The target is an EthD domain-containing protein from Penicillium.

Target sequence: MTQSSTGPVSILIFAKRKEDLTKEQFDEYWRGPHVEKFMSFDIVKKHCIRYEQYHDDPTARADAESAIGLPQSGWDGVACLTFDSAEGAKAVFSDPDFQAFAASDEPRFCAGPGIAQRMMLVGNPEVIRTRDN

Starting nanobody, numbered sequentially along the chain: QVQLQESGGGLVQPGGSLRLSCAASGFTFSTKNMPWVRQAPGEGREWVSSIMVKGGSPYYADSVKGRFTIARDNVKNTLYLLMDSLKSDDTAVYYCARLSREGNIMSLSWGQGTQVTVSS

This is the structural model for those sequences.
Amino acid sequence: MTQSSTGPVSILIFAKRKEDLTKEQFDEYWRGPHVEKFMSFDIVKKHCIRYEQYHDDPTARADAESAIGLPQSGWDGVACLTFDSAEGAKAVFSDPDFQAFAASDEPRFCAGPGIAQRMMLVGNPEVIRTRDN
Amino acid sequence: QVQLQESGGGLVQPGGSLRLSCAASGFTFSTKNMPWVRQAPGEGREWVSSIMVKGGSPYYADSVKGRFTIARDNVKNTLYLLMDSLKSDDTAVYYCARLSREGNIMSLSWGQGTQVTVSS
């Protein structure tokens, strides 16, 4: 990590779906109303420069697990949020209106009592491989 | 190139109705989620309603549920917001938006907006 964290930072947030939703219902809400609300906040527009969603595909995952033998993760999705700086990320997550949104909207599709079913990884993706063949 | 053009705003008395339209071009309209958002004077943008690609139930903000209806016409590439029982609190610039996906990256593109003013 840089000593001042002055450059862009990406935060990966892992989620499990609410118990009473199907995977399809979780994906629909997350791909629609949730992300639309998230991206409508001016503080988000100012500081979040990229938003990626990784939606677990249980069929493809089962095939890959069979082929390579790795254990199932149990996560239904991962949001990758890239902010202009660590300070920008802090500004978004500390904003009272954003906090109220997160507290009210995440329980509509995400699991967990007291919900710390999120894990966070900080950094930026880097392309390390060049495919020559 | 992507273009979103809102229309149908205007001045209306409380209790009145308006129909907003959003003409879309430059992309495959039928494959994109299309929300309406609004921005009241001095406030941030507020999501109003969403309609999904696959025809699931529309979603509405609690503040407009039962009064507003979102619809899409994939033949005319047009998104609609039917607003009934308008209140002064509904005064805002209304934007349609296109939610799109490039691989895993989500983006939201905005139109120019149409002004709705509800006043006695």

All structures here, and every rise or fall in binding, are computed predictions that no measurement has confirmed.

## Step 1: S107K

The first replacement, S107K, puts a lysine in the binder's CDR3 loop, where serine only grazes the target's M39. Computed binding goes down, so the starting design remains the incumbent, the best so far. The variant has no reliable bound structure, which leaves the cause unclear.

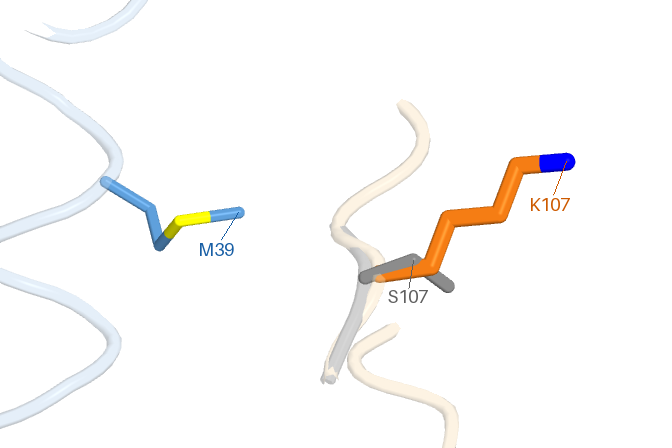
S107K beside target M39, with the old side chain in gray, the new one in orange and target residues in blue. Only one of the repeated predictions is pictured each time, with dashes for its possible hydrogen bonds; the text follows the consensus of the predictions, so the two can differ.

## Step 2: P35S

P35S replaces a CDR1 proline that rests against E36, on a target helix. The variant comes out far behind in the prediction and is dropped. The model cannot place it with confidence, but a small polar serine may be a poor substitute for proline's rigid, nonpolar ring.

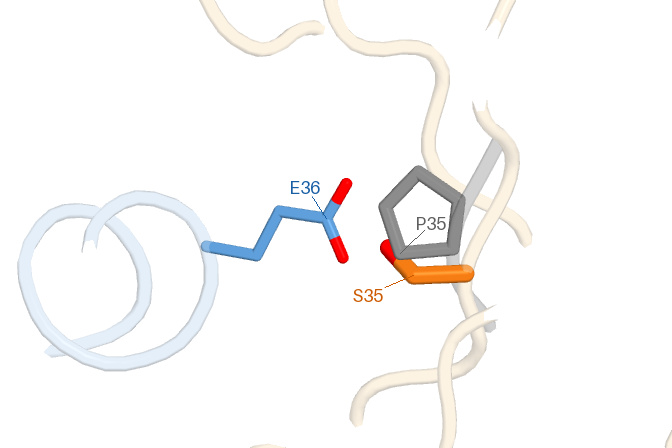
P35S next to target E36.

## Step 3: K32S

K32S shortens a CDR1 lysine that has no lasting contact with the target. Predicted binding is greatly improved, and this variant becomes the incumbent.

Serine makes no lasting contact either, although the binder's N104 now packs against target Q53. The effect is probably indirect, perhaps through loop shape or the removal of a positive charge.

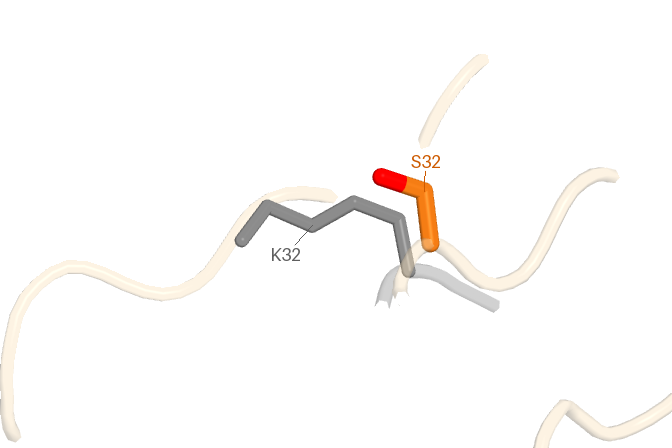
K32S, with no target residue close enough to draw.

## Step 4: Y59N

Y59N changes a CDR2 tyrosine that hydrogen-bonds to target E28 and lies against Y29 and P33. The modelled interaction gets much weaker, so tyrosine stays.

Asparagine keeps only the P33 contact. The binder's W47 also loses its packing with target P33, and its M52 with target G32. Tyrosine seems to supply both the reach for a hydrogen bond and a broad ring that helps seat its neighbors.

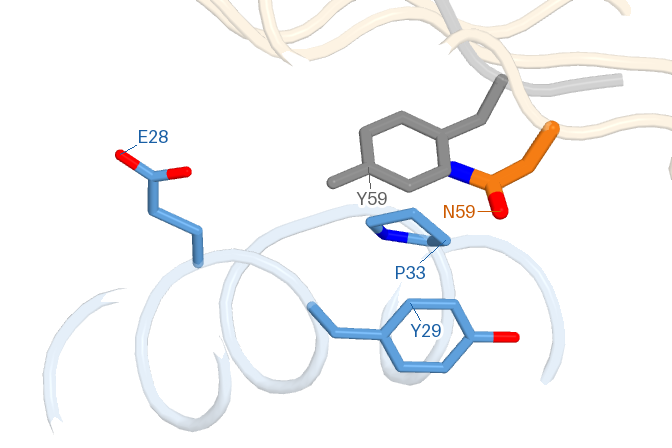
Y59N with target E28, Y29 and P33.

## Step 5: P35W

P35W puts the largest side chain in place of the CDR1 proline that touches target E36. By the model, this variant is far less likely to bind, and it is set aside. No dependable complex emerges; tryptophan is plausibly too bulky to fit against the helix.

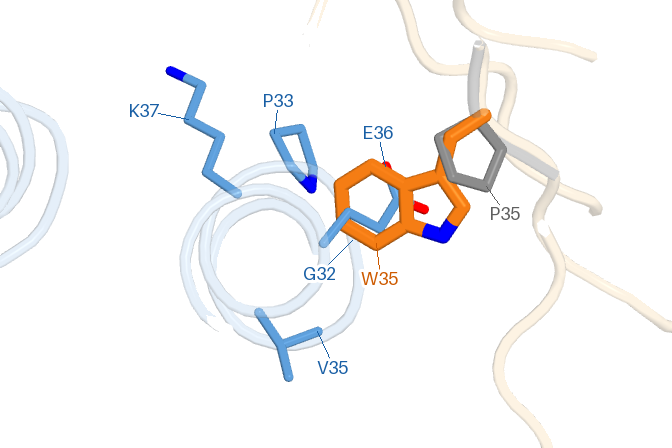
P35W laid onto the earlier design's pose, with target G32, P33, V35, E36 and K37.

## Step 6: L99F

In CDR3, L99F exchanges a leucine that sits against target V35 for phenylalanine. Computed binding falls sharply, and leucine is kept. The variant's placement is uncertain, but since both residues are hydrophobic, the larger, flatter shape of the ring is the likely problem.

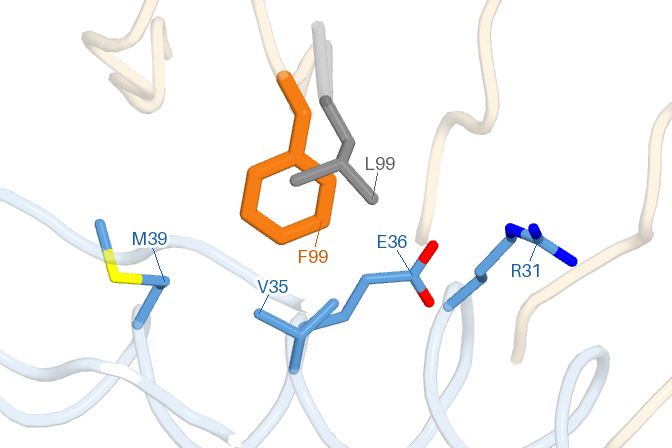
L99F among target R31, V35, E36 and M39.

## Step 7: I105W

I105W enlarges a CDR3 isoleucine that lies across R50 and E52 on a target strand. The variant finishes well behind the incumbent in the prediction, with no convincing bound arrangement. Isoleucine's compact, branched shape suits strands, and tryptophan may disrupt the backbone pairing that the adjacent binder residues make with the target.

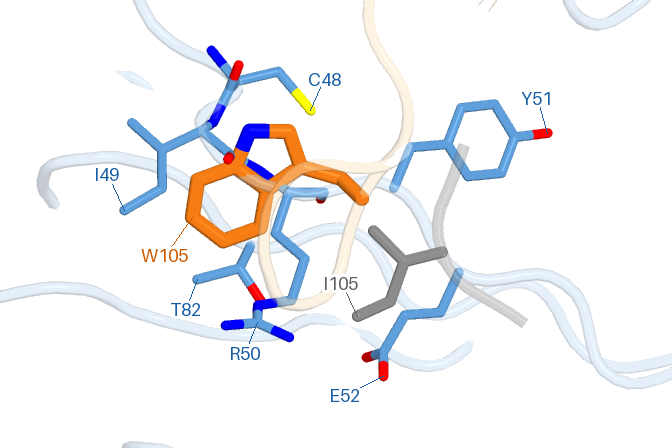
I105W laid onto the earlier design's pose, near target R50, Y51 and E52.

## Step 8: M52L

M52L alters a CDR2 methionine in contact with target E28, G32 and P33. Predicted binding is reduced, so methionine stays.

Leucine still touches E28 and P33 but loses G32. Glycine has no side chain, and the longer, more flexible methionine may be better at reaching the shallow hollow it leaves.

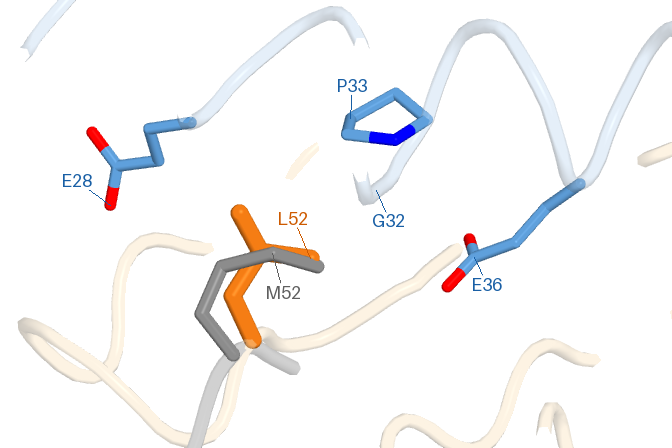
M52L with target E28, G32, P33 and E36.

## Step 9: G55S

G55S adds a small side chain at a CDR2 glycine with no consistent target contact. The variant comes out ahead in the prediction, and the incumbent now carries both K32S and G55S.

The serine hydrogen-bonds to target E28. A hydroxyl is a good partner for a carboxylate and takes little room, so this bond probably accounts for the gain.

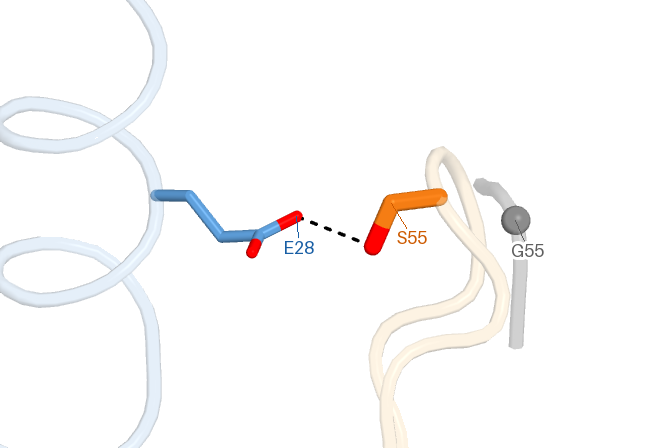
G55S beside target E28.

## Step 10: S107K on the new incumbent

S107K returns, with the CDR3 serine still just brushing target M39. This time predicted binding is essentially unchanged, and the replacement is not adopted.

Lysine also only brushes M39, so it apparently finds nothing useful to do. The contacts do not explain why it fared worse in the starting design.

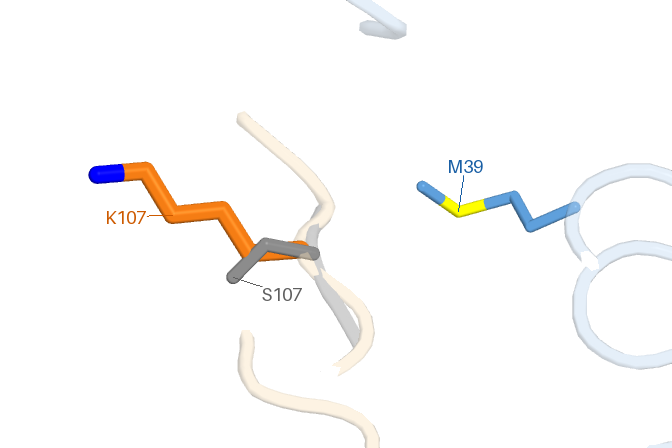
S107K near target M39.

## Step 11: P35S on the new incumbent

P35S is also repeated, again removing the proline that leans on target E36. Computed binding goes down steeply, and proline is retained.

Here serine does form a hydrogen bond to E36, but the binder's framework residue W47 stops packing against that glutamate. The new bond appears not to repay the lost fit. Together with P35W, this suggests that proline's particular size and shape matter.

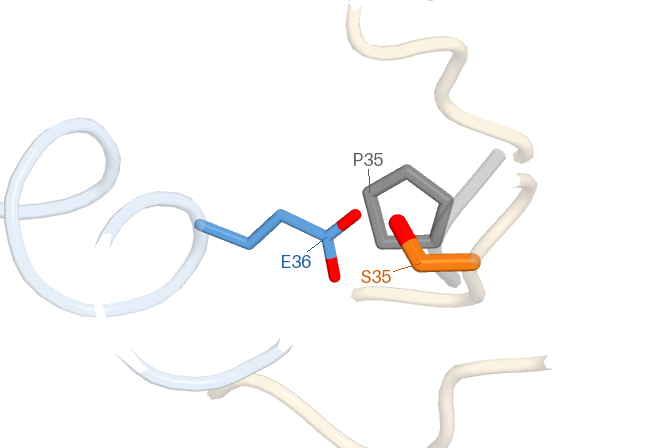
P35S with target E36.

## Step 12: V53A

V53A trims a CDR2 valine that makes no persistent contact with the target. The prediction comes out about level, and the incumbent stands. Alanine makes no such contact either, which suggests that valine's extra bulk contributes little.

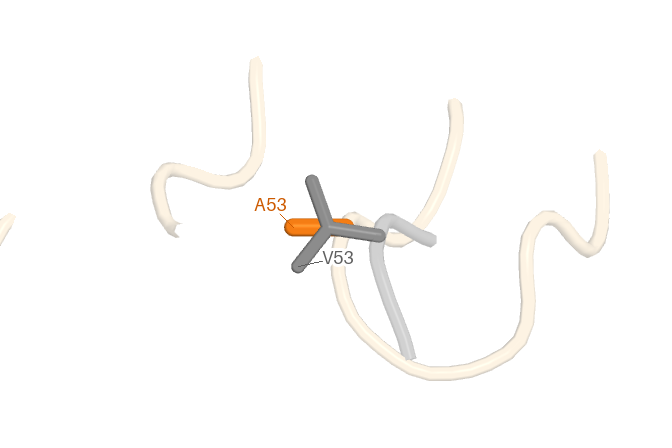
V53A, with no target residue near enough to show.

## Step 13: M52Y

M52Y puts an aromatic ring in CDR2, where methionine meets target E28, G32 and P33. The modelled interaction is about as strong as before, so methionine remains.

Tyrosine keeps E28 and G32 and trades P33 for R31. Elsewhere, binder M106 gains packing with target Y51, while binder K54 comes near the similarly positive target R31. These effects may cancel. Methionine and tyrosine both reach G32 and leucine does not, hinting that this contact counts.

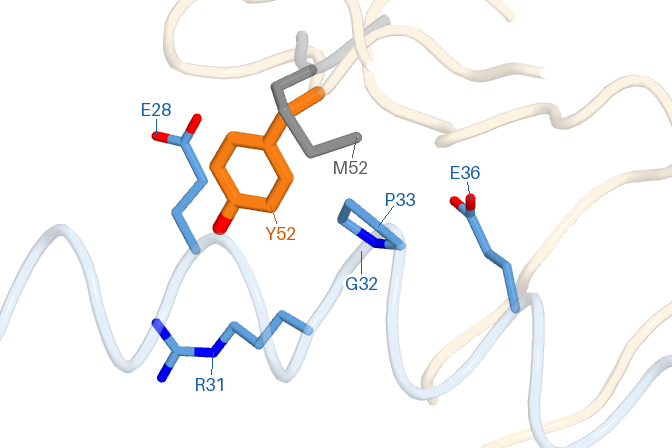
M52Y among target E28, R31, G32, P33 and E36.

## Step 14: S55T

S55T adds a methyl group to the CDR2 serine that hydrogen-bonds to target E28. Computed binding holds roughly steady, and serine is kept.

Threonine preserves the bond and also packs against E28. Binder M106 picks up packing with target Y51, and binder K65 is no longer close to the like-charged target R108. None of this yields a clear gain, so the shared hydroxyl is probably what matters here.

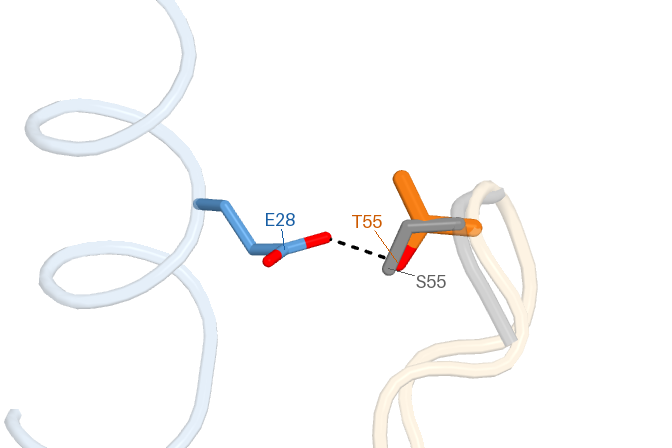
S55T next to target E28.

## Step 15: N104Y

N104Y replaces a CDR3 asparagine that forms a backbone-to-backbone hydrogen bond with target Q53 and rests on Y54. The model rates the variant less likely to bind, and it is discarded.

Tyrosine only skims the target strand from Y51 to Y54, and the backbone bond is gone. Binder R101 gains a hydrogen bond to the backbone of target R31, and binder K65 again parts from target R108, but these seem not to compensate. The bulky ring may pull the loop off the strand.

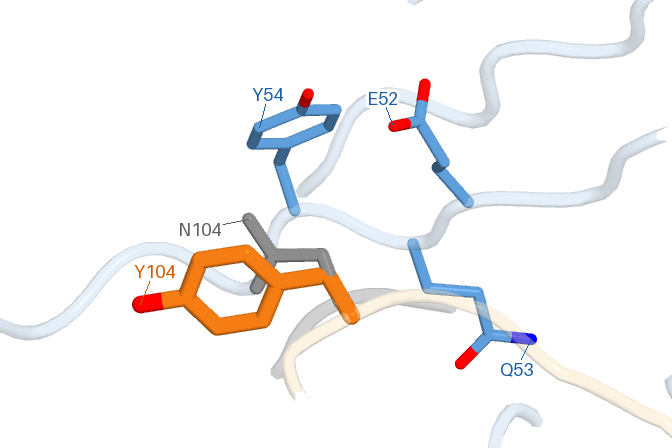
N104Y alongside target E52, Q53 and Y54.

## Step 16: R101G

R101G removes a CDR3 arginine that sits close to another positive charge, target R31. The modelled interaction gets weaker, so arginine stays.

Glycine has no stable target contact. Binder M106 gains packing with target Y51, while binder N104 loses its packing with target Y54. Any relief from charge repulsion may be outweighed by a looser loop.

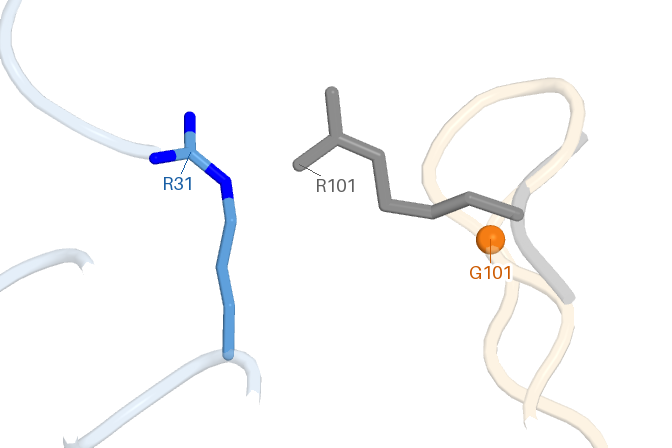
R101G near target R31.

## The final design and what the target favors

The best design of the series carries K32S and G55S. Its predicted binding is far better than that of the start, and its interface is modelled with confidence.

Final sequence: QVQLQESGGGLVQPGGSLRLSCAASGFTFSTSNMPWVRQAPGEGREWVSSIMVKSGSPYYADSVKGRFTIARDNVKNTLYLLMDSLKSDDTAVYYCARLSREGNIMSLSWGQGTQVTVSS

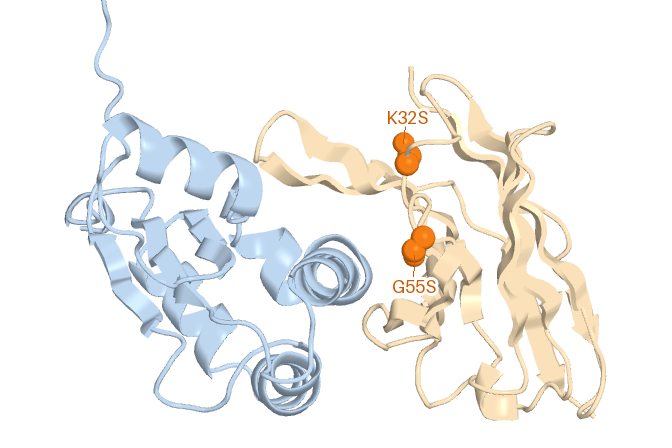
The final complex, with the target in pale blue, the binder in pale orange and the side chains changed by K32S and G55S as orange spheres.

On the target's helical surface, the predictions favor close packing backed by hydrogen bonds to its glutamates. The binder does best with proline at 35, leucine at 99, tyrosine at 59 and a residue at 52 that reaches target G32, either methionine or tyrosine. Serine or threonine at 55 offers a hydroxyl to target E28. Binder W47 and S50 hydrogen-bond to target E36, and binder D62 forms a salt bridge with target R108, though these positions were not varied.

Along the target's strand, the model favors a CDR3 that keeps its backbone pairing through N104 and M106, with a compact isoleucine at 105 between them. It also prefers serine to lysine at binder position 32 and arginine to glycine at 101, probably for indirect reasons.

The predictions argue against bulky aromatic rings at binder positions 35, 99, 104 and 105, and against small polar substitutes for P35 or Y59.